A serine just beyond a run of three prolines stands out in this site on a CHRD domain-containing protein from Bacteroidota, where it meets both chains of an antibody Fv. All structures and binding outcomes here are computed predictions, not measurements.

Target sequence: MRGPKLTALLSSFSLLLILSSCDRDTQNDTNDTVRAKGVIINGAQSVPANTSAGTGTLDLVYSKATKTLTYTFNWSGLSGPAVAGNIHGLASRGTVALPPPLGTYASGVAQVLWSTSAPKGAAGSYSGTLLVDGVVIKEDDLLAGKYYVNIVTQARPTGEIRGQIEF

Starting binder: VH: QVKLVESGGGVVQPGRSLRLSCEASGFTFSDYDMHWVRQAPGKGLEWVAVISFQEGLKYYADSVKGRFTISRDNSKNTVFMQMDSLRAEDTAVYYCHRTAGGYLWYFDYWGQGTLVTVSS VL: DIQMTQSPSTLSASVGDRVTITCRASQFIHDFLAWYQQKPGKAPKLLIYKAFLLQSGVPSRFSGSGSETHFTLTISSLQPDDVATYYCQEYYEGPPTFGQGTKVEIK

Modelled complex:
């Protein structure tokens, strides 16, 4: 029983309608929601790739109804303070986002998460949201995996660890 | 150790052409965007052109668009700039640069440059 | 294009003085700003990137501050070796643009 009245019926509805074959999409499902959990963040995804001991994971929830990506990620083992964090686009794995006119977003950055004036530690976590407004951020690009998280240290100003945003 | 060596500068008359070269070493050339930046004698700095390591996309300053062509040969670790229809205002020291990350277009290493003088 | 405006054009100070140079961008550039030092007869040298981060090998008397549109380069105690022209440069979007320079001299 998760909650008030209704959750009694589903009881962890965050849980379940599995009813059966029941409507597939509805159960969980009617879901206008796309999820990924534990998406890897590491130096191997950086461009150029690197051998940093830094690692992290990224959890993603995109609601088509609200047009909102919610993300949470953590990291540890960086070479020093995380002096900047960004979501970049548009770029597939193995490529880097470019600024106009060669690419889409100023500095290749779709969203600044934190800047050098407010650094984070060599381990930490961050949560936030990205509005998929259909103009600046497009759903097709998001679902095609064209965005990535990048965590920057002074030792690696291009980014020490990177996590592609993929469902 | 990063090394960038510009060459090909000289004295030419307006309307003529020159081809600049820049040999690079000390880094994986094919992973970097390459740029040209120039400085007229006694003046400030002006960015001129870039060729992206991804797909070889090119972009030029308005002052040189249509007259200058940037290119690269990854097998020779060399970036080039063909400069056609040269004008007096193209007189400058020309520097080549690398940038990593696609979005970090600040210039961490500077060579000696090569002087181009356009005068009648 | 983004316009970068530096002030002052020329600055004279004594050895040991604290020196501050300013750079203003015509639009918000967050912290995508670099500073360069150019000594007479030499190529420029990167001092600071990301508005605050000191390039390796640069003396700690140099520091950067600011964000968005207003930035400063500070030399905490001016030395004879710091006689140079200083340039700011944005790299928020292409084309990259430079300030016009600030010449620093010893009185």
């Amino acid at each position: 029983m998760r909650g008030p009245k209704l959750t009694a019926l589903l009881s962890s509805f965050s849980l379940l309608l599995i009813l059966s074959s029941c409507d597939r999409d509805t159960q969980n499902d009617t879901n206008d929601t796309v999820r990924a959990k534990g998406v890897i963040i590491n130096g191997a995804q950086s461009v150029p790739a690197n051998t940093s001991a830094g690692t992290g994971t990224l959890d993603l929830v995109y609601s088509k109804a609200t047009k909102t990506l919610t993300y949470t990620f953590n990291w540890s083992g960086l070479s020093g303070p995380a002096v900047a964090g960004n979501i970049h686009g548009l770029a597939s794995r193995g490529t880097v986002a470019l600024p106009p006119p060669l690419g889409t977003y100023a500095s290749g950055v779709a969203q600044v998460l934190w800047s050098t004036s407010a650094p984070k530690g060599a381990a930490g976590s961050y949560s936030g949201t990205l509005l998929v407004d259909g103009v600046v951020i497009k759903e097709d690009d998001l679902l095609a995996g064209k965005y990535y998280v990048n965590i920057v240290t002074q030792a690696r100003p291009t980014g020490e660890i990177r996590g592609q945003i993929e469902f | 150790q990063v090394k960038l060596v510009e060459s090909g500068g000289g004295v030419v008359q307006p309307g003529r052409s020159l081809r600049l070269s820049c040999e690079a070493s000390g880094f994986t050339f094919s992973d970097y965007d390459m740029h040209w930046v120039r400085q007229a004698p006694g003046k400030g700095l002006e960015w001129v052109a870039v060729i992206s390591f991804q797909e070889g996309l090119k972009y030029y300053a308005d002052s040189v668009k249509g007259r200058f062509t940037i290119s690269r040969d990854n097998s020779k670790n060399t970036v080039f700039m063909q400069m056609d229809s040269l004008r007096a205002e193209d007189t400058a020291v020309y520097y080549c640069h690398r940038t990593a990350g696609g979005y970090l277009w600040y210039f961490d290493y500077w060579g000696q440059g090569t002087l181009v003088t356009v005068s009648s | 294009d983004i316009q970068m405006t530096q002030s002052p054009s020329t600055l004279s100070a004594s050895v040991g003085d604290r020196v501050t140079i300013t750079c203003r961008a015509s639009q918000f550039i967050h912290d995508f700003l670099a500073w360069y030092q150019q000594k007479p007869g030499k190529a420029p040298k990167l001092l600071i990137y990301k508005a605050f981060l000191l390039q390796s090998g640069v003396p700690s008397r140099f520091s950067g501050s600011g964000s968005e549109t207003h930035f400063t380069l500070t030399i905490s105690s001016l030395q004879p070796d710091d006689v140079a022209t200083y340039y700011c440069q944005e790299y928020y979007e292409g084309p990259p643009t430079f300030g016009q320079g600030t010449k620093v001299e010893i009185k």

Numbering is sequential along each chain. Binder residues are marked VH or VL; unmarked residues belong to the target. The parent sequence is the best design so far.

## Round 1

VH Tyr59, in CDR-H2, rests against Pro101 and Leu102. Would VH p.Tyr59Trp impair recognition of the target?

No, predicted recognition stays steady, and the parent sequence stands. Tryptophan touches the same pair, so its larger ring seems to add nothing.

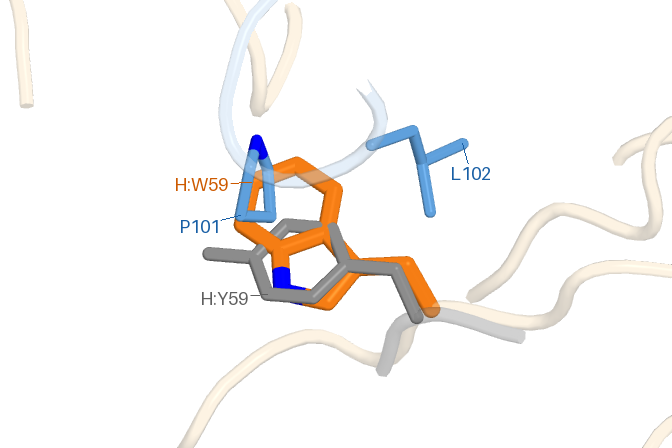
VH p.Tyr59Trp beside Pro101 and Leu102, with the old side chain gray, the new one orange and target residues blue. Here and below, any dashes link polar atoms that lie close in one sampled model; only those that persist from model to model count as bonds in the text.

## Round 2

VH Ala100, in CDR-H3, only grazes Thr158. How does VH p.Ala100Glu affect affinity?

There is no discernible effect on predicted affinity, and alanine stays. The longer glutamate settles against Thr158, apparently to little advantage.

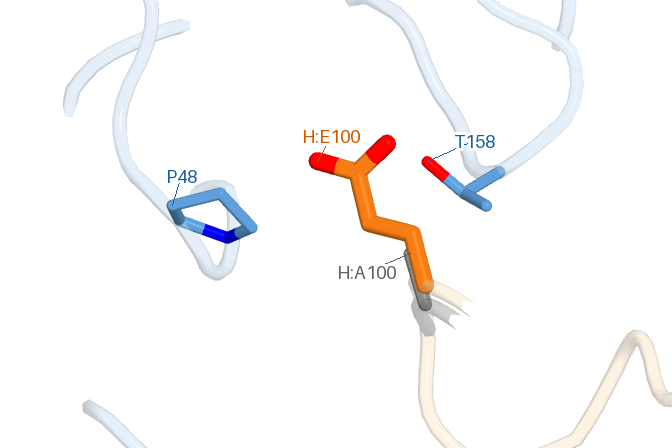
VH p.Ala100Glu with Pro48 and Thr158.

## Round 3

VL Leu53, in CDR-L2, lies against Val83 and Thr116. Does VL p.Leu53Val improve on the parent sequence?

No, predicted binding declines, so leucine remains. The variant cannot be placed reliably on the target. Valine, one carbon shorter, may fail to reach this patch.

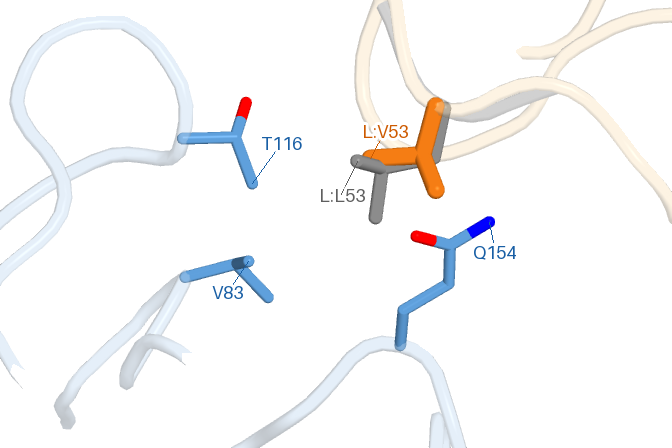
VL p.Leu53Val with Val83, Thr116 and Gln154.

## Round 4

VH Tyr103, in CDR-H3, contacts His88 and Ser107 and hydrogen-bonds to Asn150, while VL Tyr91, in CDR-L3, brushes Ser107. Is the binder improved by VH p.Tyr103Phe together with VL p.Tyr91Thr?

It appears so in the prediction, and both changes carry forward. VH Phe103 keeps His88 and Ser107, adds Thr158 and forms a backbone hydrogen bond to Ser107, but lacks the Asn150 bond. VL Thr91 still only brushes Serine 107, and VL Leu53 loses Val83. This round cannot credit either change alone.

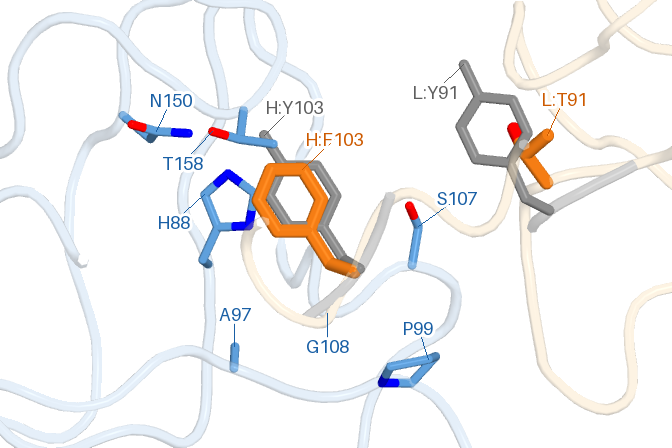
VH p.Tyr103Phe and VL p.Tyr91Thr amid His88, Ser107, Asn150 and Thr158.

## Round 5

VH Asp31, in CDR-H1, leans on Pro48. Is it true that VH p.Asp31Gly alters binding very little?

It is true of predicted binding, and aspartate is retained. Glycine makes no lasting target contact, which suggests that this side chain is dispensable.

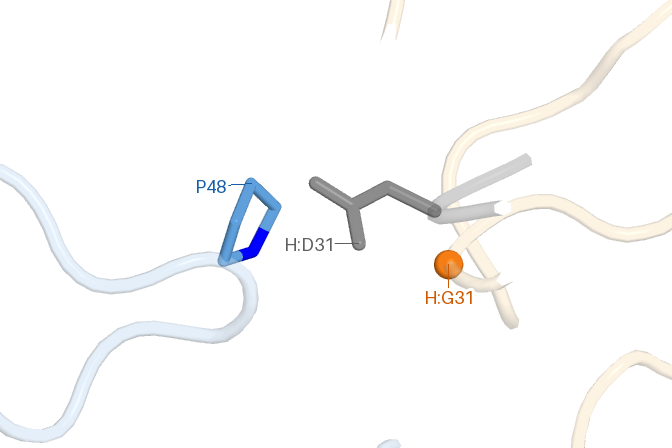
VH p.Asp31Gly beside Pro48.

## Round 6

VH p.Tyr59Met replaces the ring against Pro101 and Leu102 with a flexible chain. Would recognition suffer?

No, modelled recognition holds steady, and the parent sequence is unchanged. Methionine reaches both residues, so this nonpolar patch seems not to require an aromatic partner.

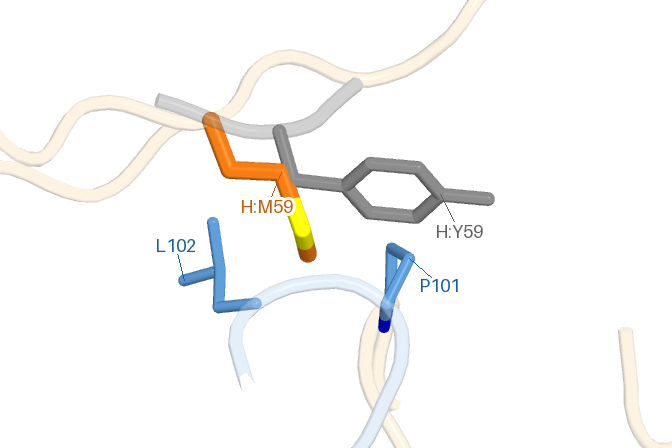
VH p.Tyr59Met with Pro101 and Leu102.

## Round 7

VH Ala100 still just skims Thr158. What does VH p.Ala100Glu do to affinity in the present parent sequence?

Predicted affinity increases, and the change is kept. Glutamate now lies against Pro48, whose ring can suit its methylene groups. Since the same change is neutral in round 2, its benefit may depend on the round 4 pair.

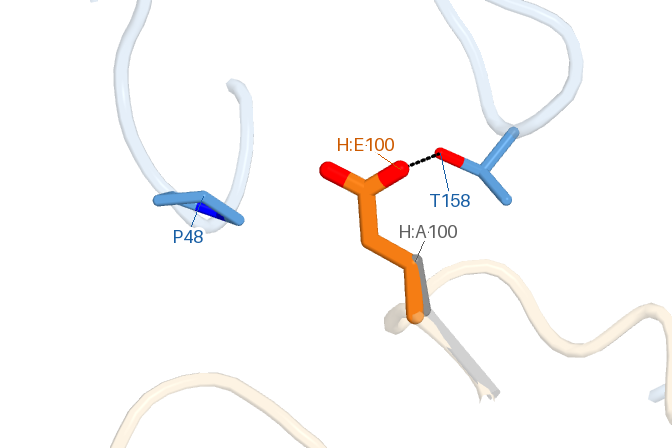
VH p.Ala100Glu with Pro48 and Thr158.

## Round 8

VH Leu57, in CDR-H2, lightly touches Leu102, and the framework residue VL Tyr49 sits against Pro157. Does combining VH p.Leu57Val and VL p.Tyr49Arg give better binding than the parent sequence?

No, predicted binding declines sharply, and both changes are dropped. No dependable arrangement of the complex emerges. Replacing a ring against proline with a charged chain is a plausible cause, but the two changes are not separated.

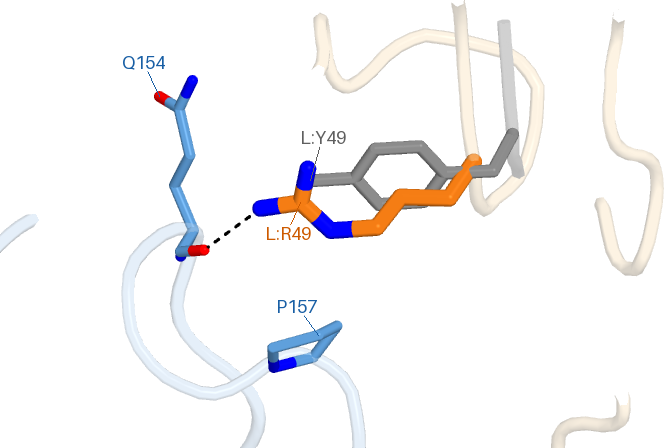
VL p.Tyr49Arg with Gln154 and Pro157.

## Round 9

VH Phe103 now contacts Ser107 and bonds to it through its own backbone. Is the binder improved by VH p.Phe103Tyr?

The prediction says so, and tyrosine returns to the parent sequence. It keeps the backbone bond, hydrogen-bonds to Asn86 and nestles among Asn86, His88, Val109, Val152 and Thr158. Its hydroxyl probably anchors the ring in this partly polar pocket. The round 4 gain may therefore owe more to VL Thr91, although VH Glu100 has since altered the setting.

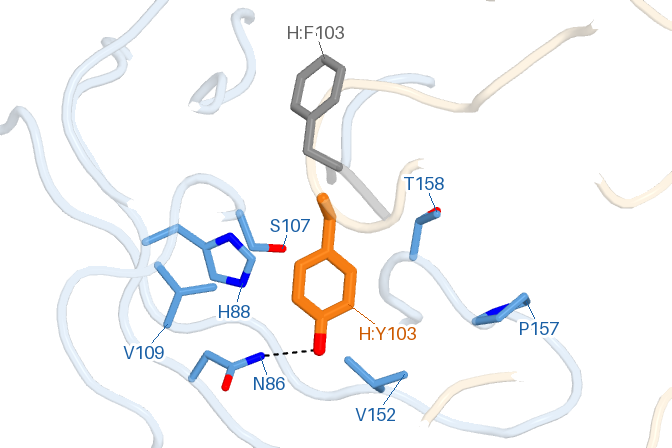
VH p.Phe103Tyr amid Asn86, His88, Ser107, Val109, Val152 and Thr158.

## Round 10

VL Phe32, in CDR-L1, presses against Ser107. Is it true that VL p.Phe32Ala makes little difference?

No, predicted binding deteriorates greatly, and phenylalanine stays. The variant's position on the target is too uncertain to describe. A methyl group likely leaves a gap where the ring covers the target.

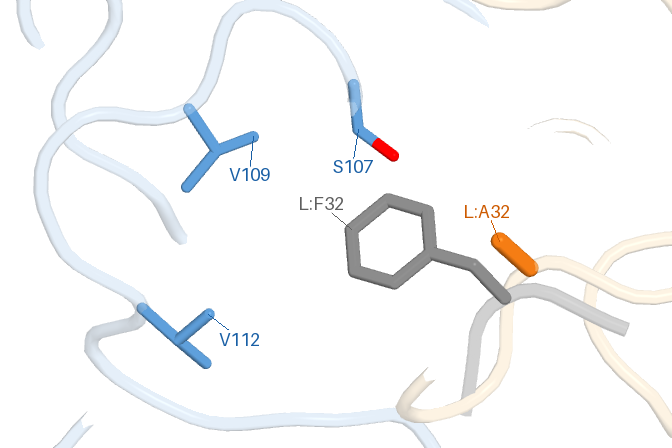
VL p.Phe32Ala with Ser107, Val109 and Val112.

## Round 11

VH Tyr103 occupies the pocket lined by His88, Val109, Val152 and Thr158, bonding to Asn86 and Ser107. Would VH p.Tyr103Ser impair recognition?

Yes, predicted recognition is severely impaired, and the change is discarded. Serine touches and hydrogen-bonds to Ser107 alone. Contacts appear elsewhere: VH Leu104 with Thr158, VH Tyr106 with Pro157, and VL Tyr49 with the Gln154 backbone. Apparently neither these nor a hydroxyl on a short side chain can replace the pocket-filling ring.

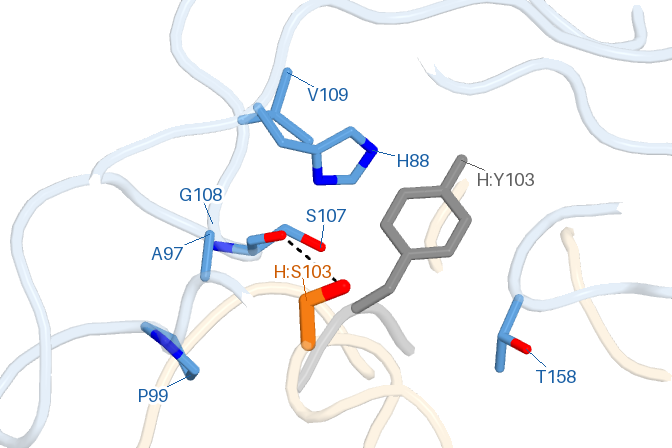
VH p.Tyr103Ser amid His88, Ser107, Val109 and Thr158.

## Round 12

VH Tyr59 still meets Pro101 and Leu102. What effect does VH p.Tyr59Trp have on affinity now?

No effect is discernible in the prediction, so tyrosine remains. Tryptophan touches only Pro101, and the backbone bond between VL Gly94 and Pro100 disappears, with no evident net cost.

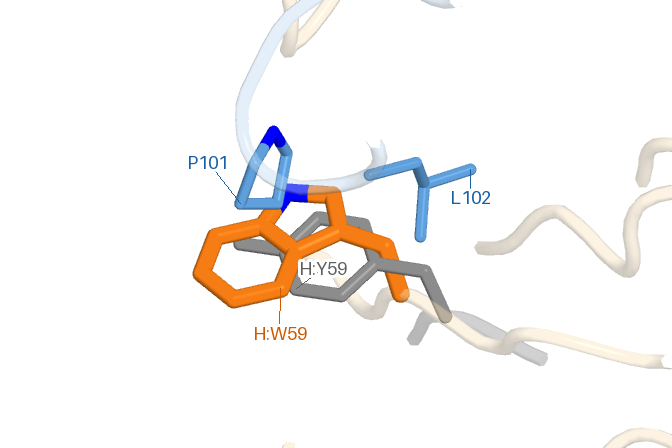
VH p.Tyr59Trp with Pro101 and Leu102.

## Round 13

VL Glu93, in CDR-L3, makes glancing contact with Pro99, Pro100 and Ala106. Compared with the parent sequence, does VL p.Glu93Ser bind better?

Yes, predicted binding improves, and serine carries forward. It merely grazes Pro99, while VL Phe32 gains Val112 and VL Gly94 loses its backbone bond to Pro100. Removing a charge beside nonpolar residues may help, but the contacts offer no clear explanation.

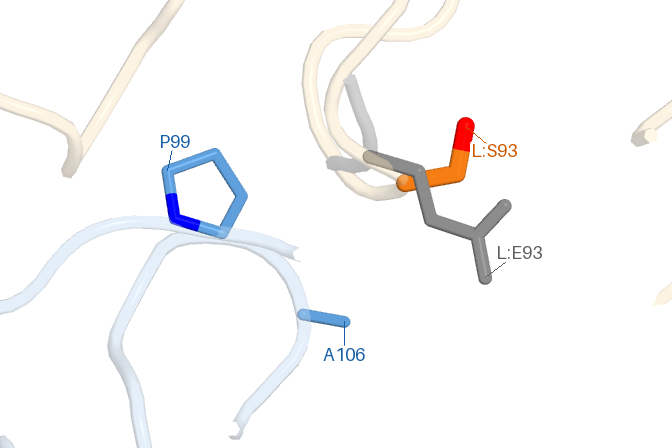
VL p.Glu93Ser with Pro99 and Ala106.

## Round 14

With VL Ser93 in place, VH Tyr59 continues to cover Pro101 and Leu102. Is this binder improved by VH p.Tyr59Trp?

It appears not; predicted binding is much the same, and the parent sequence stands. Tryptophan covers both residues, again suggesting that extra bulk brings no benefit here.

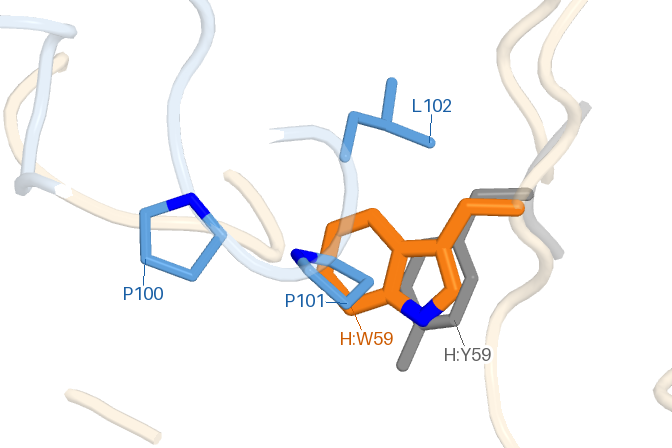
VH p.Tyr59Trp with Pro100, Pro101 and Leu102.

## Round 15

VH Ser52, in CDR-H2, has no consistent contact with the target. Is it true that VH p.Ser52Thr hardly alters binding?

No, predicted binding improves, and the change is adopted. Threonine reaches Leu98, probably because its added methyl group offers the leucine a nonpolar surface.

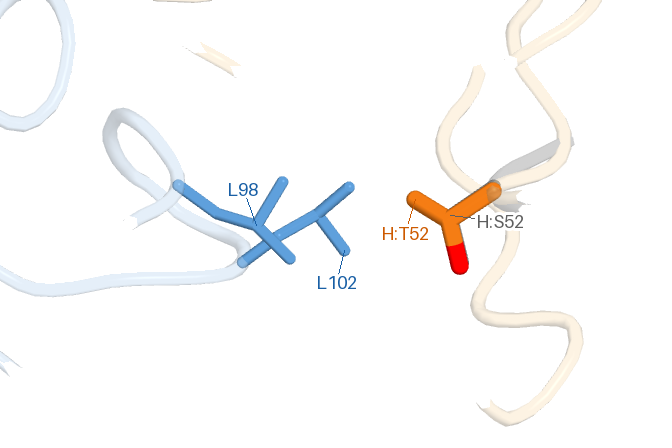
VH p.Ser52Thr with Leu98 and Leu102.

## Round 16

VH Gly101, in CDR-H3, scarcely reaches Val96. Would VH p.Gly101Gln impair recognition?

Yes, modelled recognition is impaired, and glycine stays. Glutamine contacts Val47 and Val96, but VH Glu100 loses Pro48 and VL Phe52 loses Thr116. VL Lys50 now bonds to Thr116 through its backbone instead of its side chain. The added bulk may shift the binder's seating.

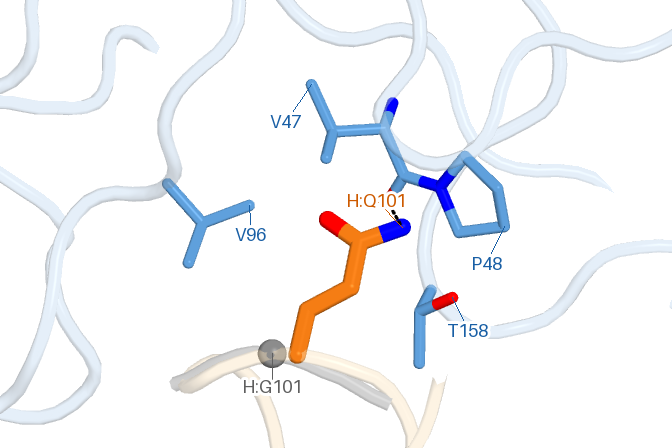
VH p.Gly101Gln with Val47, Pro48, Val96 and Thr158.

## What the target favors

The best design carries VH p.Ser52Thr, VH p.Ala100Glu, VL p.Tyr91Thr and VL p.Glu93Ser. It is predicted to bind far better than the starting binder, with a confidently modelled interface.

Final binder: VH: QVKLVESGGGVVQPGRSLRLSCEASGFTFSDYDMHWVRQAPGKGLEWVAVITFQEGLKYYADSVKGRFTISRDNSKNTVFMQMDSLRAEDTAVYYCHRTEGGYLWYFDYWGQGTLVTVSS VL: DIQMTQSPSTLSASVGDRVTITCRASQFIHDFLAWYQQKPGKAPKLLIYKAFLLQSGVPSRFSGSGSETHFTLTISSLQPDDVATYYCQETYSGPPTFGQGTKVEIK

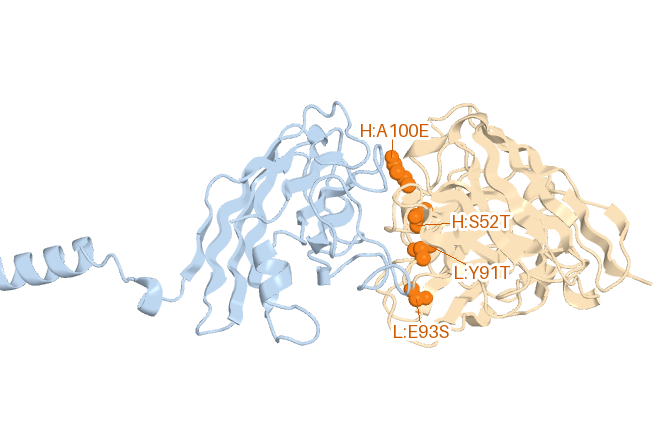
The whole final complex, with the target pale blue, the binder pale orange and side chains that differ from the start as orange spheres.

The predictions favor aromatic side chains at the core: tyrosine at VH 103, filling the His88 pocket and bonding to Asn86, and phenylalanine at VL 32, covering Ser107, Val109 and Val112. Backbone bonds from VH Leu104, VL Thr91 and VL Tyr92 also hold Ser107.

Around this core, they favor leucine at VL 53 against Val83 and Thr116, threonine at VH 52 against Leu98, and a small, uncharged serine at VL 93. In this setting they also favor glutamate at VH 100, which touches Pro48 and bonds to Thr158. VH 59 accepts tyrosine, tryptophan or methionine, and VH 31 tolerates glycine.

They disfavor shrinking VH Tyr103, VL Phe32 or VL Leu53, putting glutamine's bulk at VH 101, and pairing valine at VH 57 with arginine at VL 49.